User: The probable Fe(2+)-trafficking protein of Pseudomonadota offers a proline-rich loop with an aromatic ring and charged neighbours. How can a nanobody cover such a nonpolar patch while accommodating its polar rim?

Target: MARMVHCIKLNKEAEGLDFPPLPGDLGKKIWQNVSKEAWAGWLKHQTMLINENRLNMADPRARQYLIKQTEKYFFGDGADQAAGYVPPPAA

Starting nanobody: EVQLVESGGGLVQAGGSLRLFCAASGFTDSNYITAWLRQAPGKRREWVALIDFGGAASYADSVKDRFTISRDNAKNTVSLQMNSLKPEDTAIYFCARDYYAPGSLWGQGTQVTVSS

This is the structural model for those sequences.
């Protein structure tokens, strides 16, 4: 009795997430279009980004970066592949 | 080990209100999504509300304007205020946390029954 979605990442019908993984429009869009399998793949990639960029998860800037990468991974040109986080240049 | 315990369920007349609580035990972690889902007999489990660590909330259309999710980080609890209850809100209500993946940690559920 699993909820099925057309997973845009796998390009097939697959089991969807039980609830949106984020609040707001991005979370709803993921919930509607991304399968549990594809989400698990993103979580592995996210872990790599956290480790390779030494992200401090208490820092809101790190969270903003990861939210942007989530959007790029599923709906954009792709997330950063490794140590791609570049802090904004000074002034 | 984090464990989730739902409470606050019961029998209530249509139009009434009920407040559910989701308590976590074990180490404290405020960096995850907490969601409320429900399962009526013969139906699949459906989400009703969610809240992130910063307090941003989203609701399913069926409960929007009637249910309010909130969190109390000091008590390590999330609550669901349910107003204007309808018989179709009758279900077992579960809380869940997305620590690394949605739905990876669930409570045992609390029954809510709304009589007409």
């Amino acid at each position: 009795m699993a909820r099925m979605v057309h997973c845009i990442k796998l390009n097939k019908e697959a089991e969807g997430l039980d609830f949106p993984p984020l609040p707001g429009d991005l979370g709803k869009k993921i919930w509607q279009n991304v399968s549990k399998e594809a989400w698990a793949g993103w979580l592995k990639h996210q872990t790599m980004l956290i480790n390779e960029n030494r992200l401090n998860m208490a820092d809101p800037r790190a969270r903003q970066y990861l939210i942007k990468q989530t959007e790029k991974y599923f709906f954009g040109d792709g997330a950063d592949q490794a140590a791609g986080y570049v802090p904004p240049p000074a002034a | 080990e984090v464990q989730l315990v739902e409470s606050g369920g019961g029998l209530v007349q249509a139009g009434g209100s009920l407040r559910l609580f989701c308590a976590a035990s074990g180490f404290t972690d405020s960096n995850y999504i907490t969601a409320w889902l429900r399962q009526a007999p013969g139906k699949r489990r459906e989400w009703v509300a969610l809240i992130d660590f910063g307090g941003a909330a989203s609701y399913a259309d069926s409960v929007k304007d009637r249910f309010t999710i909130s969190r109390d980080n000091a008590k390590n609890t999330v609550s669901l205020q349910m107003n204007s209850l309808k018989p179709e809100d009758t279900a077992i209500y579960f809380c869940a946390r997305d620590y690394y993946a949605p739905g990876s940690l669930w409570g045992q559920g609390t029954q809510v029954t709304v009589s007409s």

Reply: We can compare each design with the incumbent, the best so far, on which it is built. All structures and outcomes come from computation, not experiment. Numbering is sequential along each chain, with no antibody scheme.

User: What does N31Q do in the binder's CDR1?

Reply: Predicted binding is essentially unchanged. N31 hydrogen-bonds to and rests against target R63, while the longer glutamine finds no lasting partner, suggesting that this contact is dispensable.

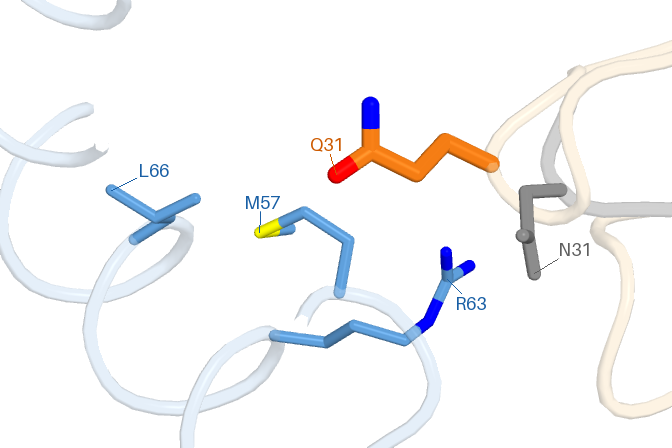
N31Q near target M57, R63 and L66, with the old side chain gray, the new one orange and the target blue. In every panel, a dashed line is a polar contact in that particular model; only those that persist from model to model count as bonds in the text.

User: And A56G in CDR2?

Reply: It ranks lower. The alanine methyl lies against target P23. Glycine removes it and adds flexibility, either of which could hurt, though this design has no reliable pose.

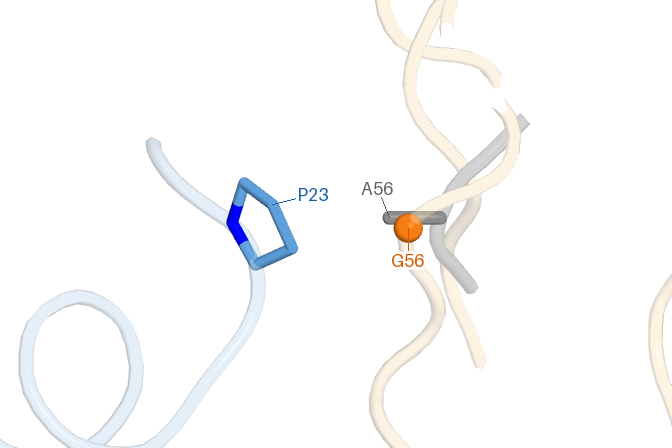
A56G beside target P23.

User: What about I33A+A101Q+P102L?

Reply: Predicted affinity decreases. I33 grazes target F19, P21, L22 and P23, while the two CDR3 residues have no stable contacts. Alanine may cover the loop poorly, but the new pose is uncertain and the changes cannot be separated.

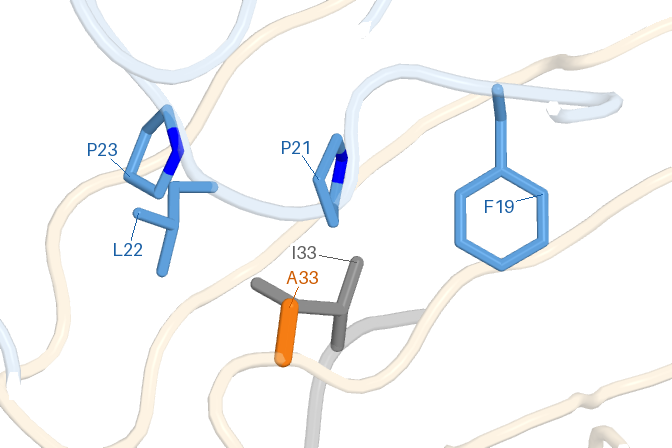
I33A with target F19, P21, L22 and P23.

User: How does S104T fare in CDR3?

Reply: The modelled interface improves, making this the incumbent. Serine has no steady partner, whereas threonine sits against target F19, plausibly through its extra methyl. Binder N31 meanwhile loses its hydrogen bond to target R63.

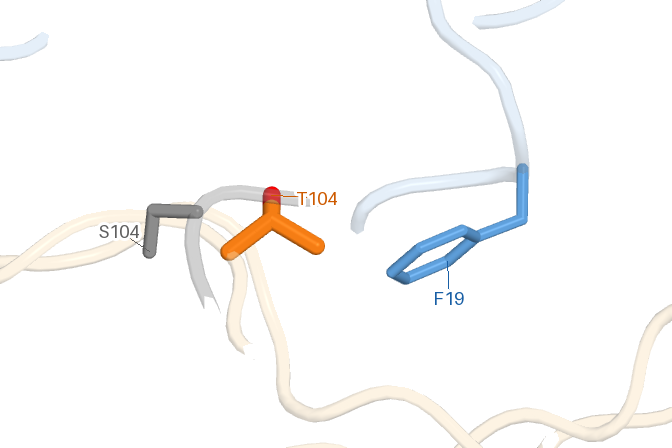
S104T beside target F19.

User: And D98L+Y100M+T104Y?

Reply: Predicted binding is reduced. L98 meets target F19 more fully than aspartate, and Y104 contacts target D18, F19 and K36, hydrogen-bonding to the D18 backbone. M100 loses the tyrosine's contact with target Q46. With so much gained, the contacts do not readily explain the decline.

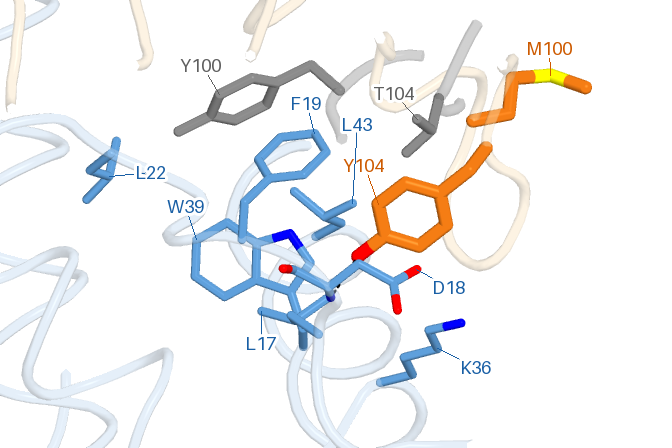
T104Y+Y100M with target L17, D18, F19, L22, K36, W39 and L43.

User: What comes of N31L+A35D+D98F?

Reply: The design ranks far lower and cannot be placed reliably. In the incumbent, N31 hydrogen-bonds to the backbone of target M57, A35 lies against target F19, and D98 brushes that ring. Burying a carboxylate at 35 could be costly, though no design tests it alone.

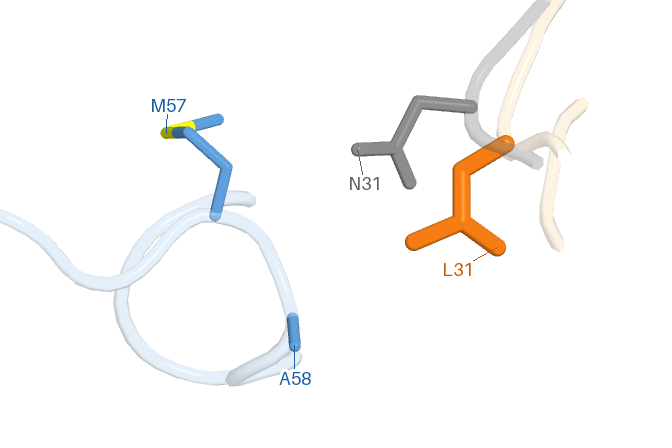
N31L overlaid on the incumbent's pose, near target M57 and A58.

User: And R97K+Y99R+Y100D?

Reply: It ranks about level. The tyrosines' contacts with target W39 and Q46 disappear, as does R97's faint touch on target F19, and D100 only skims target L43. These CDR3 contacts appear to contribute little.

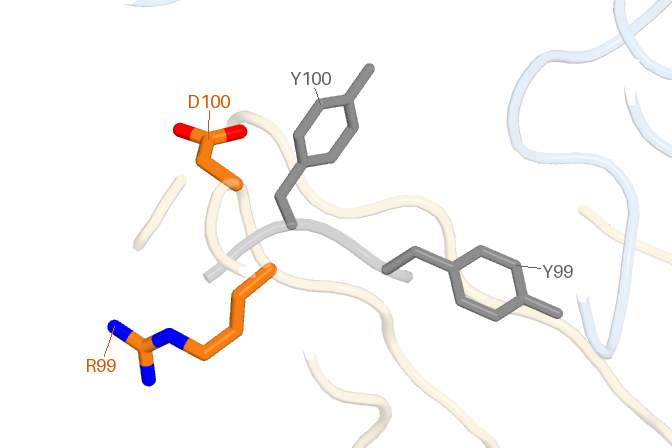
Y99R+Y100D, with the old binder overlaid on the new pose.

User: What about N31D+S58Y+Y99F+Y100R?

Reply: Predicted affinity decreases sharply, with no trustworthy pose. The replaced residues contact target M57, G24, W39 and Q46, respectively. Tyrosine might crowd the spot where S58 hydrogen-bonds to the G24 backbone, but the other changes could also be responsible.

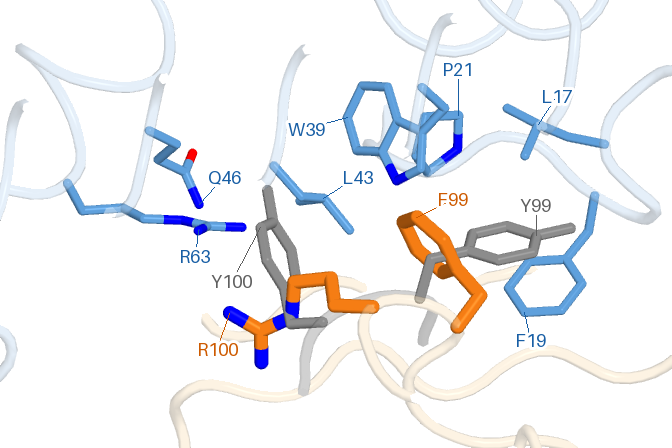
Y99F+Y100R overlaid on the incumbent's pose, with target L17, F19, P21, W39, L43, Q46 and R63.

User: What does G54Y do in CDR2?

Reply: The modelled interaction stays much the same. Where glycine has no stable contact, tyrosine hydrogen-bonds to the backbone of target M57 and leans on target R63. These additions are not enough to displace the incumbent.

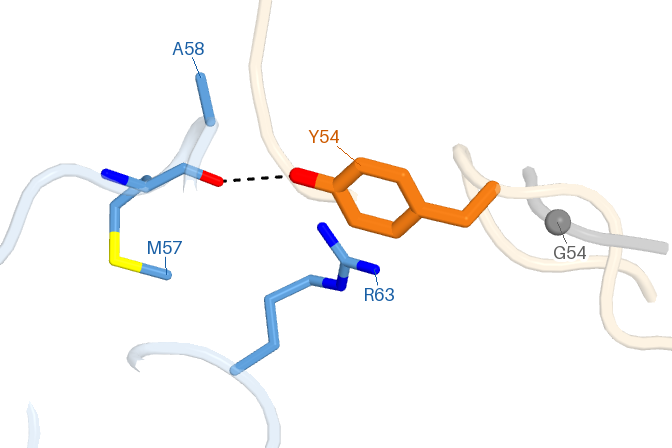
G54Y with target M57, A58 and R63.

User: And G54Y+A57T+P102G?

Reply: Predicted affinity increases, and all three changes carry forward. Y54 makes the same contacts, while two previously idle positions touch lightly: T57 on target P23 and G24, and G102 on target W39 and L43. Binder A96 and T104 leave target F19, and T104 hydrogen-bonds to target D18. Since G54Y alone is neutral, the gain seems to need at least one of its companions.

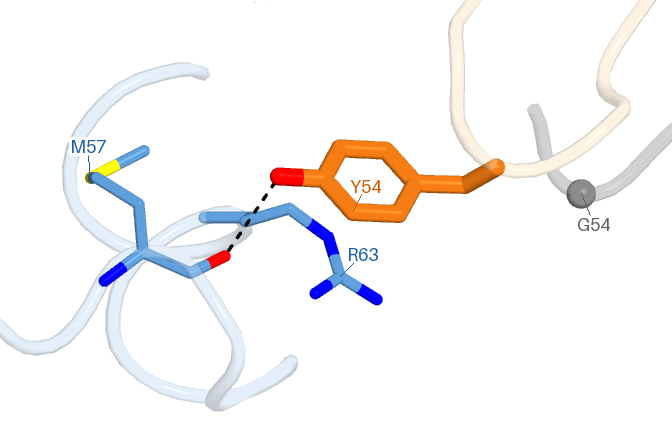
G54Y with target M57 and R63.

User: How does I33S fare?

Reply: The modelled interface deteriorates badly. I33 now nestles against target F19, P21 and P23, whereas serine scarcely reaches the first two. The pose shifts: binder L50 and S58 gain loop contacts, but framework R44 loses target R3, and W47 loses target K28 and W31. Nonpolar bulk at 33 probably helps seat the binder.

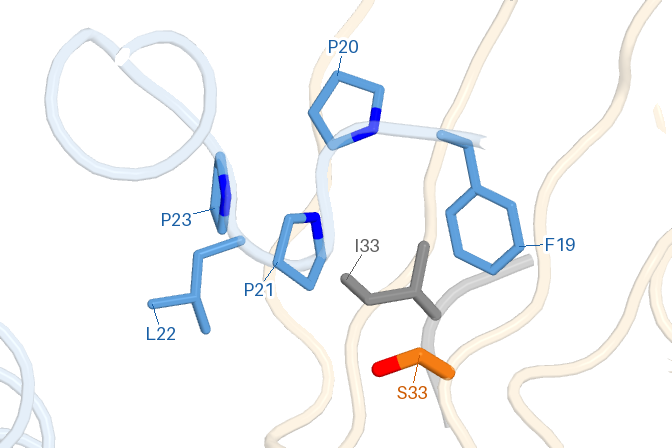
I33S against target F19 through P23.

User: What about I33M+S58D+D98S?

Reply: Predicted binding is roughly unchanged, so the incumbent stays. M33 keeps isoleucine's contacts and adds target L22. D58 retains the bond to target G24, meets P23 and forms a salt bridge with K28. S98 still touches target F19. Losses elsewhere, including hydrogen bonds from binder Y59 to target K28 and from T104 to target D18, may offset the gains.

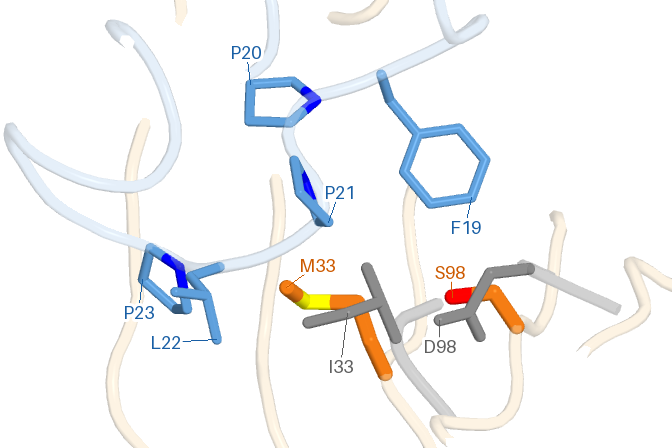
I33M+D98S against target F19 through P23.

User: And N31I+D52V+A56F+D98F?

Reply: This ranks much lower, and its placement is uncertain. In the incumbent, D52 and A56 touch target P23, D98 touches target F19, and N31 grazes target M57. The new rings may be too bulky to fit, although no single change can be blamed.

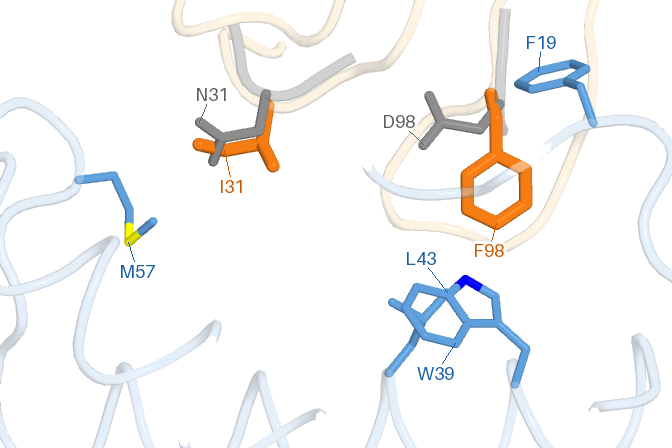
N31I+D98F overlaid on the incumbent's pose, with target F19, W39, L43 and M57.

User: What follows from A56G+D98G+T104R?

Reply: The modelled interaction gets weaker. R104 replaces the hydrogen bond to target D18 with a salt bridge, and A96 regains target F19. However, G56 and G98 hardly reach target P23 and F19, respectively, and that lost packing may outweigh the charge pair.

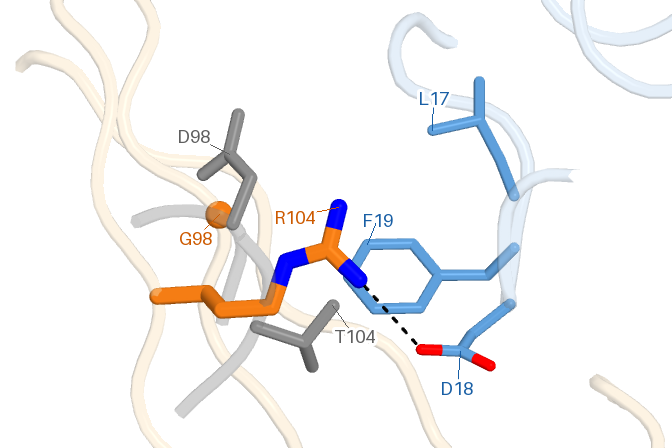
D98G+T104R near target L17, D18 and F19, with the old binder overlaid on the new pose.

User: And A56V+S58D+D98T+Y100P?

Reply: Predicted binding is reduced. V56 and T98 keep contact with target P23 and F19, P100 brushes target L43, and D58 and D52 gain salt bridges to target K28 and R63. Yet R44 loses target R3, and the binder's Y59 and T104 hydrogen bonds vanish. These trades leave the cause unclear.

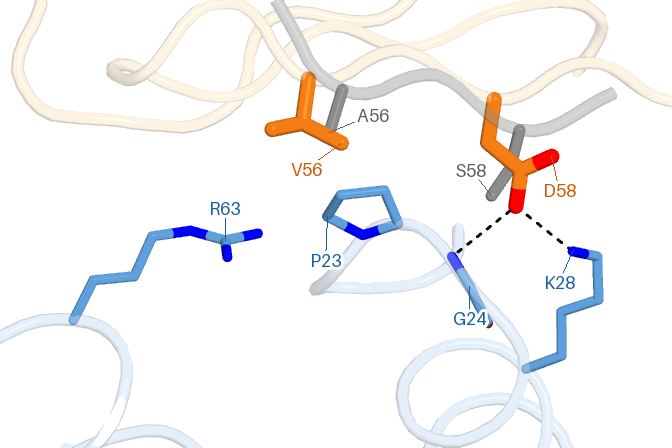
A56V+S58D with target P23, G24, K28 and R63.

User: What does S58P do?

Reply: Predicted affinity decreases steeply, and no dependable pose emerges. Proline cannot donate a hydrogen bond, so it probably forfeits serine's link to the backbone of target G24, and it may also distort the binder's strand.

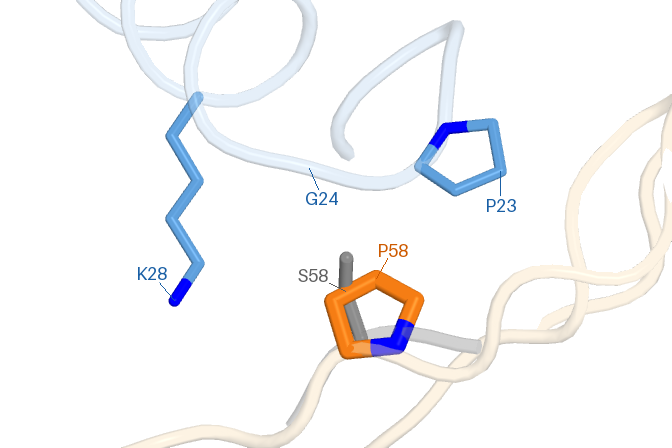
S58P overlaid on the incumbent's pose, near target P23, G24 and K28.

User: And I33M+S58D+Y99K+Y100P?

Reply: It ranks higher and becomes the incumbent. M33 keeps target F19 and P23 while trading P21 for L22. D58 again holds target G24 and adds P23 and the K28 salt bridge. K99 and P100 skim target L43, replacing tyrosines that by now lack steady contacts. Binder L50 moves from target P23 to F19, and binder Y59 loses its hydrogen bond. Unlike the earlier S58D designs, this one preserves D98 and the T104 bond to target D18, which may explain the difference.

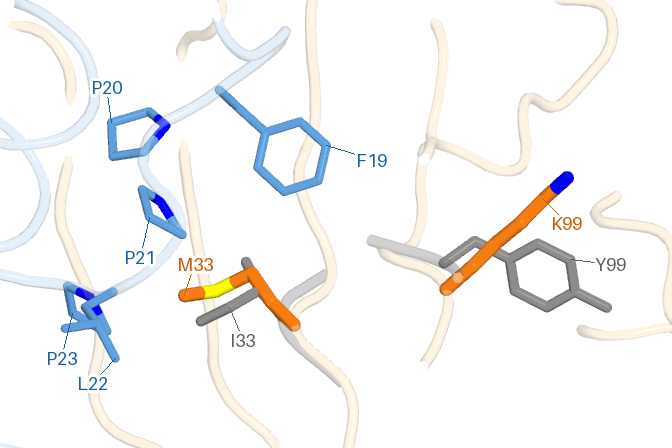
I33M+Y99K with target F19 through P23.

User: Which design is best overall?

Reply: This last one, which ranks far above the start and has a confidently predicted interface. It carries I33M+G54Y+A57T+S58D+Y99K+Y100P+P102G+S104T.

Final nanobody: EVQLVESGGGLVQAGGSLRLFCAASGFTDSNYMTAWLRQAPGKRREWVALIDFYGATDYADSVKDRFTISRDNAKNTVSLQMNSLKPEDTAIYFCARDKPAGGTLWGQGTQVTVSS

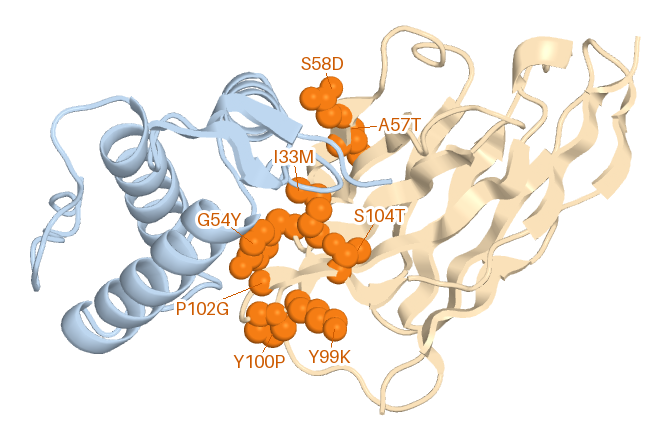
The final complex, with the target pale blue, the binder pale orange and the changed side chains as orange spheres.

User: What does this target want from a binder?

Reply: The predictions favor a close-fitting cover over target F19 through P23. That means a sizeable nonpolar residue, isoleucine or methionine, at binder position 33, alanines at 35 and 56, and W47 and L50 alongside. Binder D52 and D98 also touch this loop, and no design replacing either ranks higher.

At the rim, they favor serine or aspartate at 58 to bond with the backbone of target G24, aspartate also pairing with K28, and threonine at 104, which joins W106 at target D18. Binder Y54 reaches target M57 and R63, though it brings no clear gain alone, and positions 99 and 100 tolerate varied chemistry.

The predictions argue against serine at 33, glycine at 56 and proline at 58. Less certainly, since these come in combinations, they disfavor a charge at 35 and aromatic rings at 56, 58 or 98.